Redesigning an antibody Fv against R07B1.6

The target is the uncharacterized Caenorhabditis elegans protein R07B1.6: MHLFFAHILAVSIVVRITDSCAATSGTTTTTIAPTTCTTCTTDLIGIVTGNDGDMTPTSAITADANGCSVITYTCERTPVVATDVVLITFYSDSQNPTDVGTENGVGTANVVMNCVNGQWVKEGIVINDVECQIIT

The starting Fv, its heavy and light chains each numbered sequentially: VH: QITLKESGPTLVKPTQTLTLTCTVSGFSLTRHSVNWIRQPPGKALEWLGVIHNNDFKNYNAAFMSRLTITKDNSKNQVVLTMNNMDPVDTATYYCARQPDGKANFYFAYWGQGTLVTVSS VL: DIQMTQSPSSLSASVGDRVTITCKASQDISKYLAWYQQKPGKAPKLLIYDASNRYTGVPDRFSGSGYGTDFTFTISSLQPEDIATYFCQQDLMLPWTFGQGTKLEIK

In silico complex, binder last:
Amino acid sequence: MHLFFAHILAVSIVVRITDSCAATSGTTTTTIAPTTCTTCTTDLIGIVTGNDGDMTPTSAITADANGCSVITYTCERTPVVATDVVLITFYSDSQNPTDVGTENGVGTANVVMNCVNGQWVKEGIVINDVECQIIT
Amino acid sequence: QITLKESGPTLVKPTQTLTLTCTVSGFSLTRHSVNWIRQPPGKALEWLGVIHNNDFKNYNAAFMSRLTITKDNSKNQVVLTMNNMDPVDTATYYCARQPDGKANFYFAYWGQGTLVTVSS
Amino acid sequence: DIQMTQSPSSLSASVGDRVTITCKASQDISKYLAWYQQKPGKAPKLLIYDASNRYTGVPDRFSGSGYGTDFTFTISSLQPEDIATYFCQQDLMLPWTFGQGTKLEIK
Repeated sequence: MHLFFAHILAVSIVVRITDSCAATSGTTTTTIAPTTCTTCTTDLIGIVTGNDGDMTPTSAITADANGCSVITYTCERTPVVATDVVLITFYSDSQNPTDVGTENGVGTANVVMNCVNGQWVKEGIVINDVECQIIT
Repeated sequence: QITLKESGPTLVKPTQTLTLTCTVSGFSLTRHSVNWIRQPPGKALEWLGVIHNNDFKNYNAAFMSRLTITKDNSKNQVVLTMNNMDPVDTATYYCARQPDGKANFYFAYWGQGTLVTVSS
Repeated sequence: DIQMTQSPSSLSASVGDRVTITCKASQDISKYLAWYQQKPGKAPKLLIYDASNRYTGVPDRFSGSGYGTDFTFTISSLQPEDIATYFCQQDLMLPWTFGQGTKLEIK
């Protein structure tokens, strides 16, 4: 259990977002805390609304090969319209418009993020907001 | 409170270029798409094209070779340019906007329309 | 392009009558259909979206139904102010296309 890989220290950072076990003795048996890579929830991601074509994407949380949480946001009309141009934009802060990136597709688009230290991360950057937009 | 208003020439000669301006109020072009739709006298509405909040554009393929839509977000203006006008292009031209909220592609807000006659 | 065909092209009815207008799409458009009212010299007014949902402020006498290719618009009790042309629009895919309209008159 560790950074980006569940190291014990990812671990090397450990308690309530503090850096340690509560213990004081050099002989403590330290159990690996439940990894903070499994604690992420969907309510950590804000859904951007207000632009025409915006809609609420669907989401699903799964586990990767290491047991860490992965979230997939899917942007599509229901039922799917195969000719739609679909954009899904992810932000560190949509109110201060430095977007991190955009995925696009025809009919559907997806973005995948990993849970790291209790936060959803894409390409090393914490993501706090997602915008799903149908452009036709 | 939401308004759209078309302005521009009402008479155009064949082969000339039509330029119409849609002036909007009560909403931001940085958030809302604006569509151009025309209606020949006594006939069905024809969708011409759209400019989206993020400057993406789509045009009806039947018109795309001679149609350009642009905007100025700070002036609240959307401009339709249509080249090589012909008498069959005589129609009332509308600008229109989708309702708020979902991914909607129908039109809740319309300008009053402007009749453009193409005649020698 | 998806063609929208309306029936009838014109209709005369009396105040209080139930009026029914149909719209047929040339291919399956799911729920993606809207209905409009247009009075002479005026811009269209949205009445129904997603085949069956009344838009804000639209009287209860107006309704829509259907899914796929066959859609129906109904005025349950015709009022004098309902004199207009009514038409459908598909919003499944570009280009957005409209029915040719049904002109409704009072006898």

All structures and outcomes here come from computation, not experiment.

Q: Heavy Lys102 grazes target Gly53 and Asp54, while light Leu92 rests on target Val81 and hydrogen-bonds through its backbone to Arg77. Do the CDR3 replacements heavy p.Lys102Gly and light p.Leu92Tyr weaken binding?

A: No, they strengthen predicted binding, and this candidate becomes the reference. Heavy Gly102 forms backbone hydrogen bonds with target Gly53 and Asp54, and light Tyr92 keeps leucine's contacts. Glycine may let the loops approach more closely, though either replacement could be responsible.

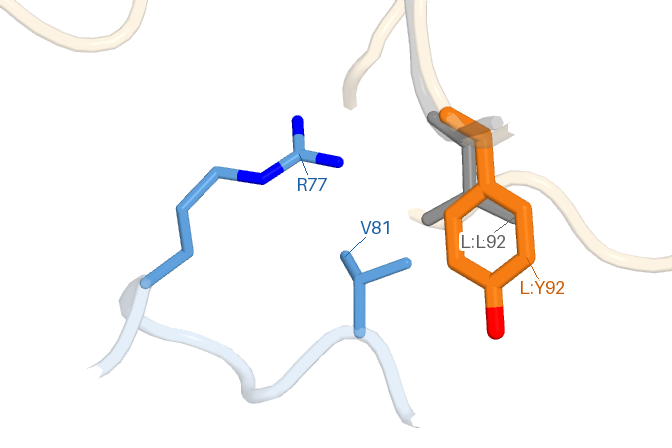
Light p.Leu92Tyr beside target Arg77 and Val81, with the old side chain gray, the new orange and the target blue. Each close-up shows one of several predicted models, with close polar atoms joined by dashes; the text counts only contacts that most of the models share.

Q: Light Tyr32, in CDR1, lies against target Arg77, Pro79 and Val81 and hydrogen-bonds to the Thr78 and Pro79 backbone. Light Tyr92 meets target Arg77 and Val81, and light Met93 meets target Thr83. Consider light p.Tyr32Trp, p.Tyr92Ile and p.Met93Ser. Do they raise, lower or preserve binding?

A: They lower it in the prediction. Light Trp32 retains only target Arg77, light Ser93 scarcely reaches target Thr83, and light Ile92 keeps its predecessor's contacts. A poorer fit along this target loop is a plausible cause.

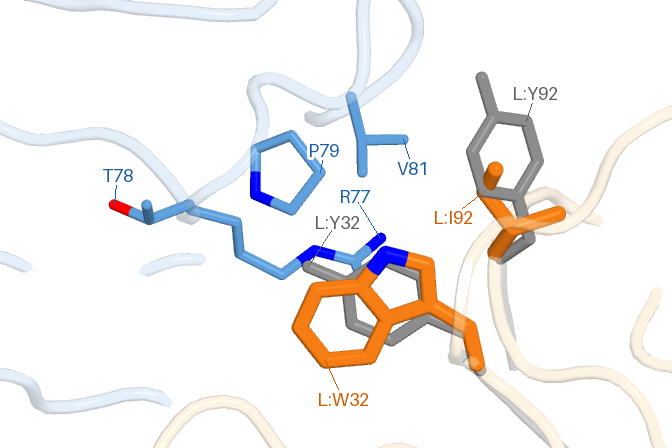
Light p.Tyr32Trp and p.Tyr92Ile with target Arg77, Thr78, Pro79 and Val81.

Q: Heavy Arg97, in CDR3, only brushes target Asp52, and light Tyr92 contacts target Arg77 and Val81. In which direction do heavy p.Arg97Asn and light p.Tyr92Asp shift affinity?

A: Downward; predicted affinity drops sharply, and no reliable bound arrangement emerges. The arginine may support its loop's shape, or aspartate may sit badly beside nonpolar target Val81.

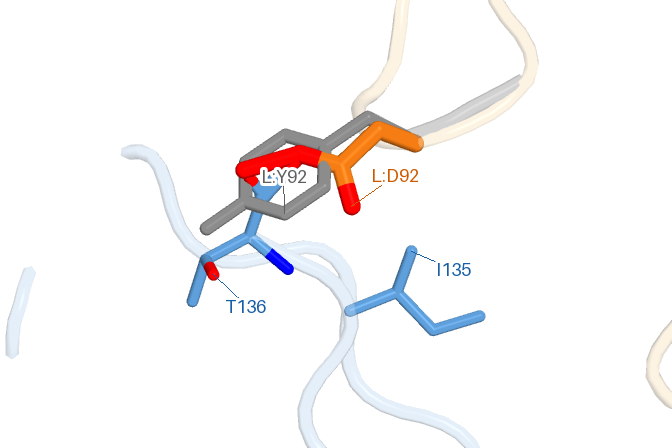
Light p.Tyr92Asp with target Ile135 and Thr136, the old binder overlaid on the new pose.

Q: Heavy Arg31, in CDR1, pairs backbones with target Asp52. In CDR3, heavy Ala103 and Phe105 lie against target Arg77 and Ile134, the ring also reaching Thr136. Claim: heavy p.Arg31Thr, p.Ala103Leu and p.Phe105Val make a better binder than the reference. Agree or disagree?

A: Disagree; it is predicted to bind far worse. The complex is too uncertain to read contacts from. Reshaping neighboring nonpolar side chains may spoil the fit, but no single replacement can be blamed.

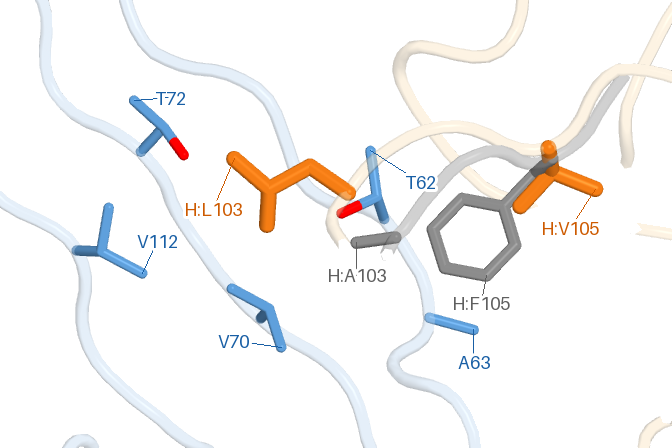
Heavy p.Ala103Leu and p.Phe105Val with target Thr62, Ala63, Val70, Thr72 and Val112, the old binder overlaid on the new pose.

Q: Heavy Asn58, in CDR2, hydrogen-bonds to the target Thr136 backbone, heavy Gly102 pairs with target Gly53 and Asp54, and heavy Ala103 touches target Arg77 and Ile134. Is it true that heavy p.Asn58Phe, p.Gly102Lys and p.Ala103Pro would leave binding unaffected?

A: Yes, predicted binding is essentially unaffected, and the reference stays. Lysine loses the backbone pairing, but phenylalanine covers target Val85, Ile135 and Thr136, and proline meets target Gly53, Asp54, Met55 and Ile134. New packing may offset lost hydrogen bonds.

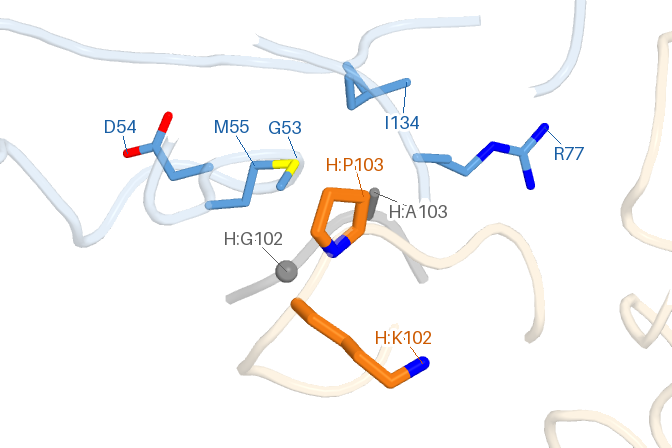
Heavy p.Ala103Pro and p.Gly102Lys with target Gly53, Asp54, Met55, Arg77 and Ile134.

Q: Heavy Gln98, in CDR3, rests on target Asp52, light Lys31 skims target Thr78, and light Tyr32 packs and hydrogen-bonds along that same target loop. Do heavy p.Gln98Phe, light p.Lys31Tyr and light p.Tyr32Phe weaken binding?

A: No, computed binding strengthens, and all three enter the reference. Light Tyr31 lies against target Thr78 and Pro79 and hydrogen-bonds to the Thr78 backbone. Both phenylalanines keep the earlier packing, although light Phe32 gives up tyrosine's hydrogen bonds. Added aromatic surface may suit these target loops.

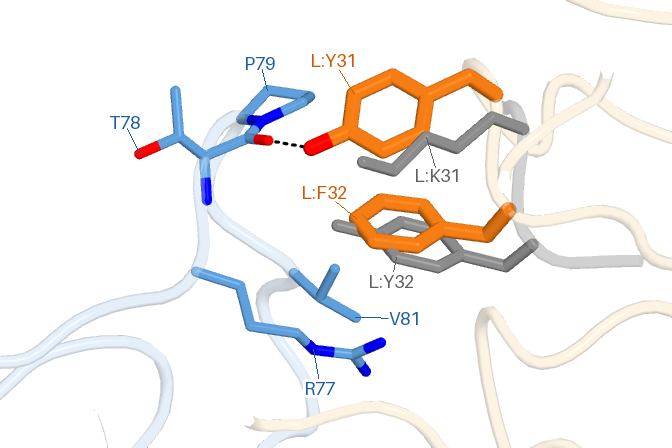
Light p.Tyr32Phe and p.Lys31Tyr with target Arg77, Thr78, Pro79 and Val81.

Q: Light Phe32 and Tyr92 both contact target Arg77 and Val81, the former also reaching Pro79. Consider light p.Phe32Trp with p.Tyr92Asn. Does the pair raise, lower or preserve binding?

A: It lowers modelled binding. Tryptophan keeps the same partners, but asparagine loses target Val81, and heavy-chain contacts with target Gly53 and Thr136 disappear. Lost nonpolar packing, or a bulkier ring shifting the Fv, could explain this.

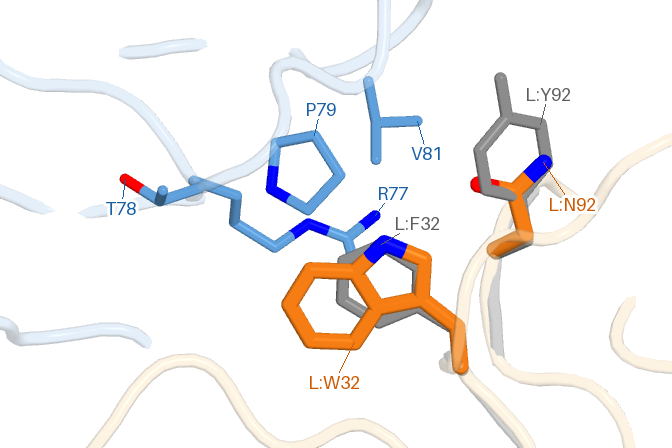
Light p.Phe32Trp and p.Tyr92Asn with target Arg77, Thr78, Pro79 and Val81.

Q: Heavy Ala103 and Phe105 share target Arg77 and Ile134, with the ring also on Thr136. Which way do heavy p.Ala103Asn and p.Phe105Leu shift affinity?

A: Neither way; predicted affinity is about unchanged, so the reference stands. Asparagine meets target Met55 and Arg77, while leucine keeps target Ile134. A sizeable aliphatic side chain may be enough at heavy position 105, at least in this pairing.

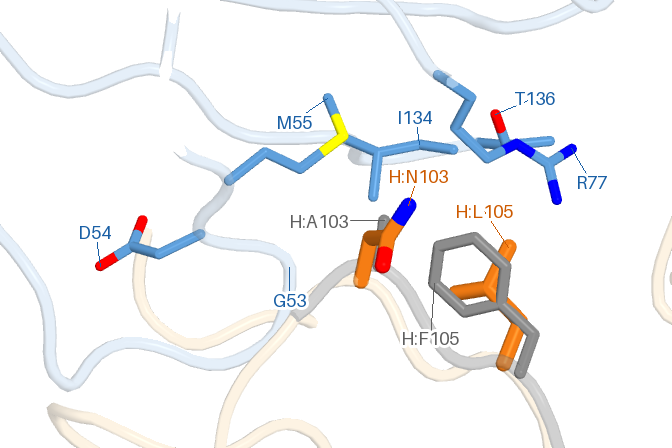
Heavy p.Ala103Asn and p.Phe105Leu with target residues including Met55, Arg77, Ile134 and Thr136.

Q: Light Tyr31 hydrogen-bonds to target Thr78 and lies against it and Pro79. Claim: the light p.Tyr31Lys candidate binds better than the reference. Agree or disagree?

A: Disagree; it is predicted to bind slightly worse. Lysine hardly reaches target Thr78. Lost contact need not be the cause, since a positive charge may be unwelcome near the loop bearing target Arg77.

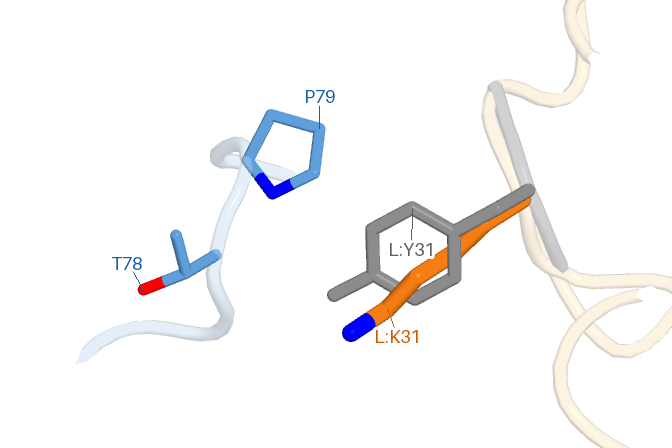
Light p.Tyr31Lys with target Thr78 and Pro79.

Q: Heavy Ala103 sits against target Arg77 and Ile134. Is it true that heavy p.Ala103Pro alone would leave binding unaffected?

A: Yes, computed binding barely moves, and alanine stays. Proline adds packing with target Gly53 and Met55, while heavy Gly102 loses its backbone hydrogen bonds. The two effects may cancel.

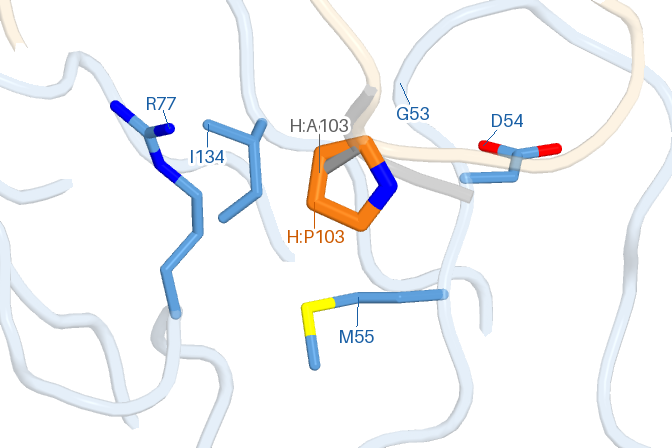
Heavy p.Ala103Pro with target Gly53, Asp54, Met55, Arg77 and Ile134.

Q: Light Trp96, in CDR3, leans on target Thr136. Does light p.Trp96Ser weaken binding?

A: No, predicted binding looks unaffected, and the reference is kept. Serine makes no lasting target contact, but heavy His52 now meets target Thr136. With other neighbors around that threonine, the large ring seems dispensable.

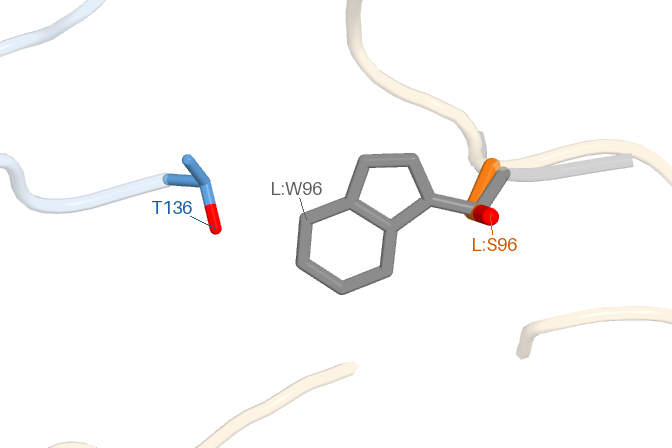
Light p.Trp96Ser with target Thr136.

Q: Heavy Asn53, in CDR2, touches target Asn51 and hydrogen-bonds to Gln133, while heavy Ala103 meets target Arg77 and Ile134. Consider heavy p.Asn53Thr with p.Ala103Lys. Do they raise, lower or preserve binding?

A: They lower it greatly in the prediction. Threonine loses steady contact, and lysine trades alanine's partners for target Met55. Threonine may be too short to reach target Gln133, and lysine may be repelled by target Arg77; this candidate cannot separate the two.

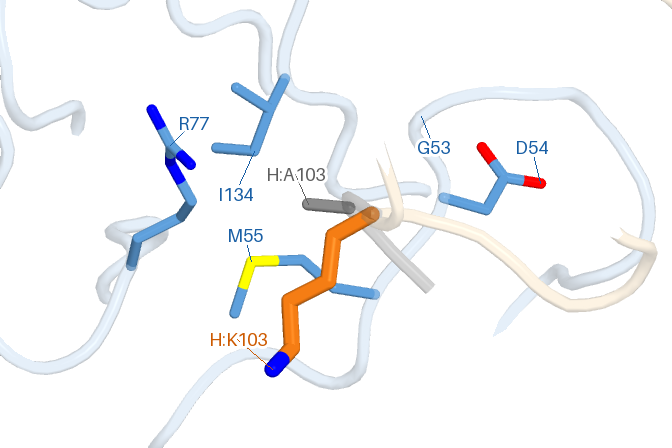
Heavy p.Ala103Lys with target Gly53, Asp54, Met55, Arg77 and Ile134.

Q: Light Tyr31 contacts target Thr78 and Pro79. In which direction does light p.Tyr31Asp shift affinity?

A: Neither; expected affinity is about the same, and tyrosine stays. Aspartate has no stable target contact, so the ring's contacts appear optional. This fits the idea that lysine's small penalty here comes from its charge.

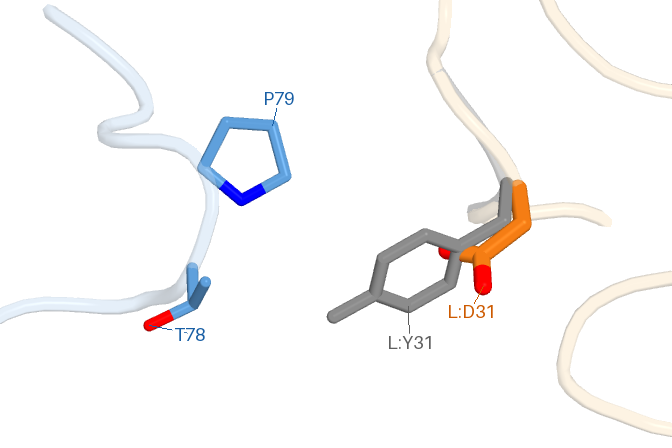
Light p.Tyr31Asp with target Thr78 and Pro79.

Q: Heavy Asn54, in CDR2, only grazes target Leu87, Gln133 and Ile135. Claim: heavy p.Asn54Arg gives a better binder than the reference. Agree or disagree?

A: Agree, it is predicted to bind slightly better and becomes the reference. Arginine lies along target Leu87, hydrogen-bonds to Thr89 and Gln133, and forms a salt bridge with Glu131. Its length and charge probably let it engage strands that asparagine hardly reaches.

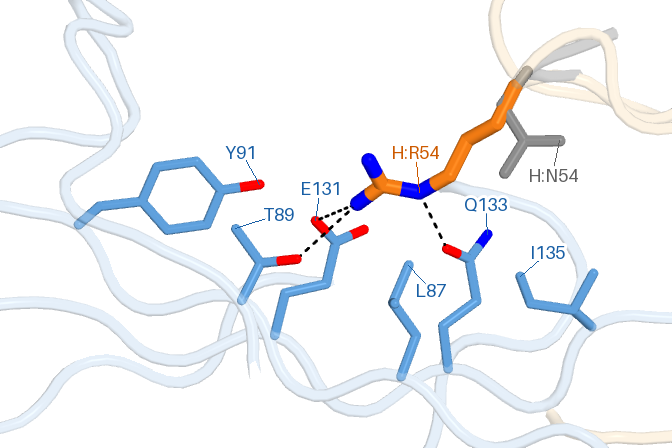
Heavy p.Asn54Arg with target residues including Leu87, Thr89, Glu131 and Gln133.

Q: Heavy Ala103 still touches target Arg77 and Ile134. With heavy Arg54 in place, is it true that heavy p.Ala103Pro would leave binding unaffected?

A: Yes, modelled binding is essentially unaffected, and proline is not adopted. It again adds target Gly53 and Met55, while heavy Gly102 loses its bond to target Gly53, suggesting another even trade.

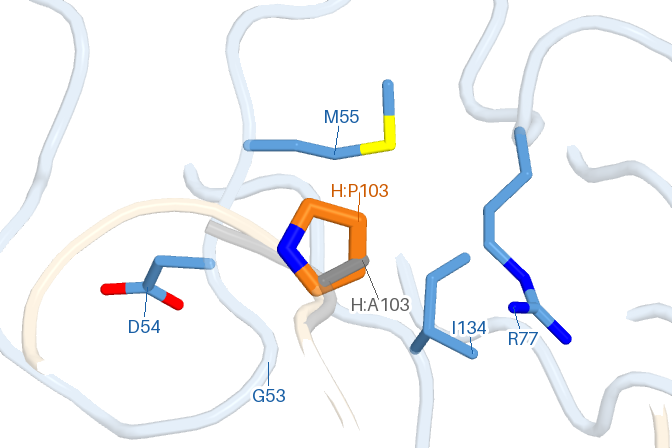
Heavy p.Ala103Pro with target Gly53, Asp54, Met55, Arg77 and Ile134.

The best design carries heavy p.Asn54Arg, p.Gln98Phe and p.Lys102Gly with light p.Lys31Tyr, p.Tyr32Phe and p.Leu92Tyr, and is predicted to bind far better than the start: VH: QITLKESGPTLVKPTQTLTLTCTVSGFSLTRHSVNWIRQPPGKALEWLGVIHNRDFKNYNAAFMSRLTITKDNSKNQVVLTMNNMDPVDTATYYCARFPDGGANFYFAYWGQGTLVTVSS VL: DIQMTQSPSSLSASVGDRVTITCKASQDISYFLAWYQQKPGKAPKLLIYDASNRYTGVPDRFSGSGYGTDFTFTISSLQPEDIATYFCQQDYMLPWTFGQGTKLEIK

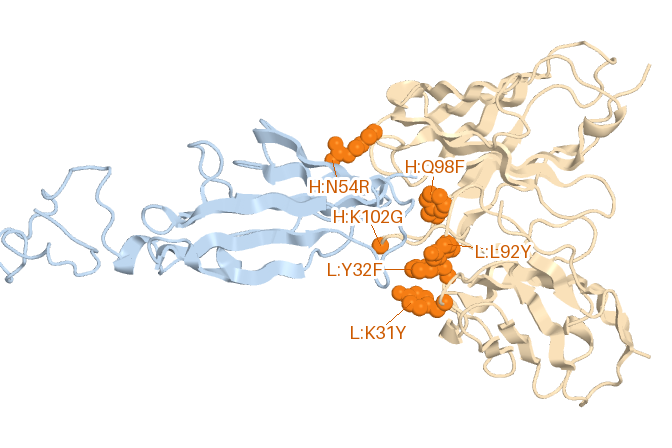
The final complex, with the target pale blue, the binder pale orange and side chains that differ from the start as orange spheres.

The predictions favor a binder that engages three target patches. At the loop from target Asn51 to Asp54, heavy Arg31, His32 and Ser33 supply hydrogen bonds, joined by heavy Phe98 and Gly102. At the loop from target Arg77 to Val81, the favored design uses aromatic light Phe32 and Tyr92. The benefits of those four replacements appear only in combinations. On the target strands, a long, positive side chain at heavy 54 reaches target Glu131, while heavy His52 and Phe56 cover target Ile135 and a nonpolar heavy 105 covers target Ile134.

The predictions tolerate proline at heavy 103, serine at light 96 and aspartate at light 31, but mildly disfavor lysine at light 31. On the evidence of combined replacements only, they also favor keeping heavy Asn53 and Arg97, and avoiding tryptophan at light 32, small polar residues at light 92, leucine or lysine at heavy 103, and valine at heavy 105.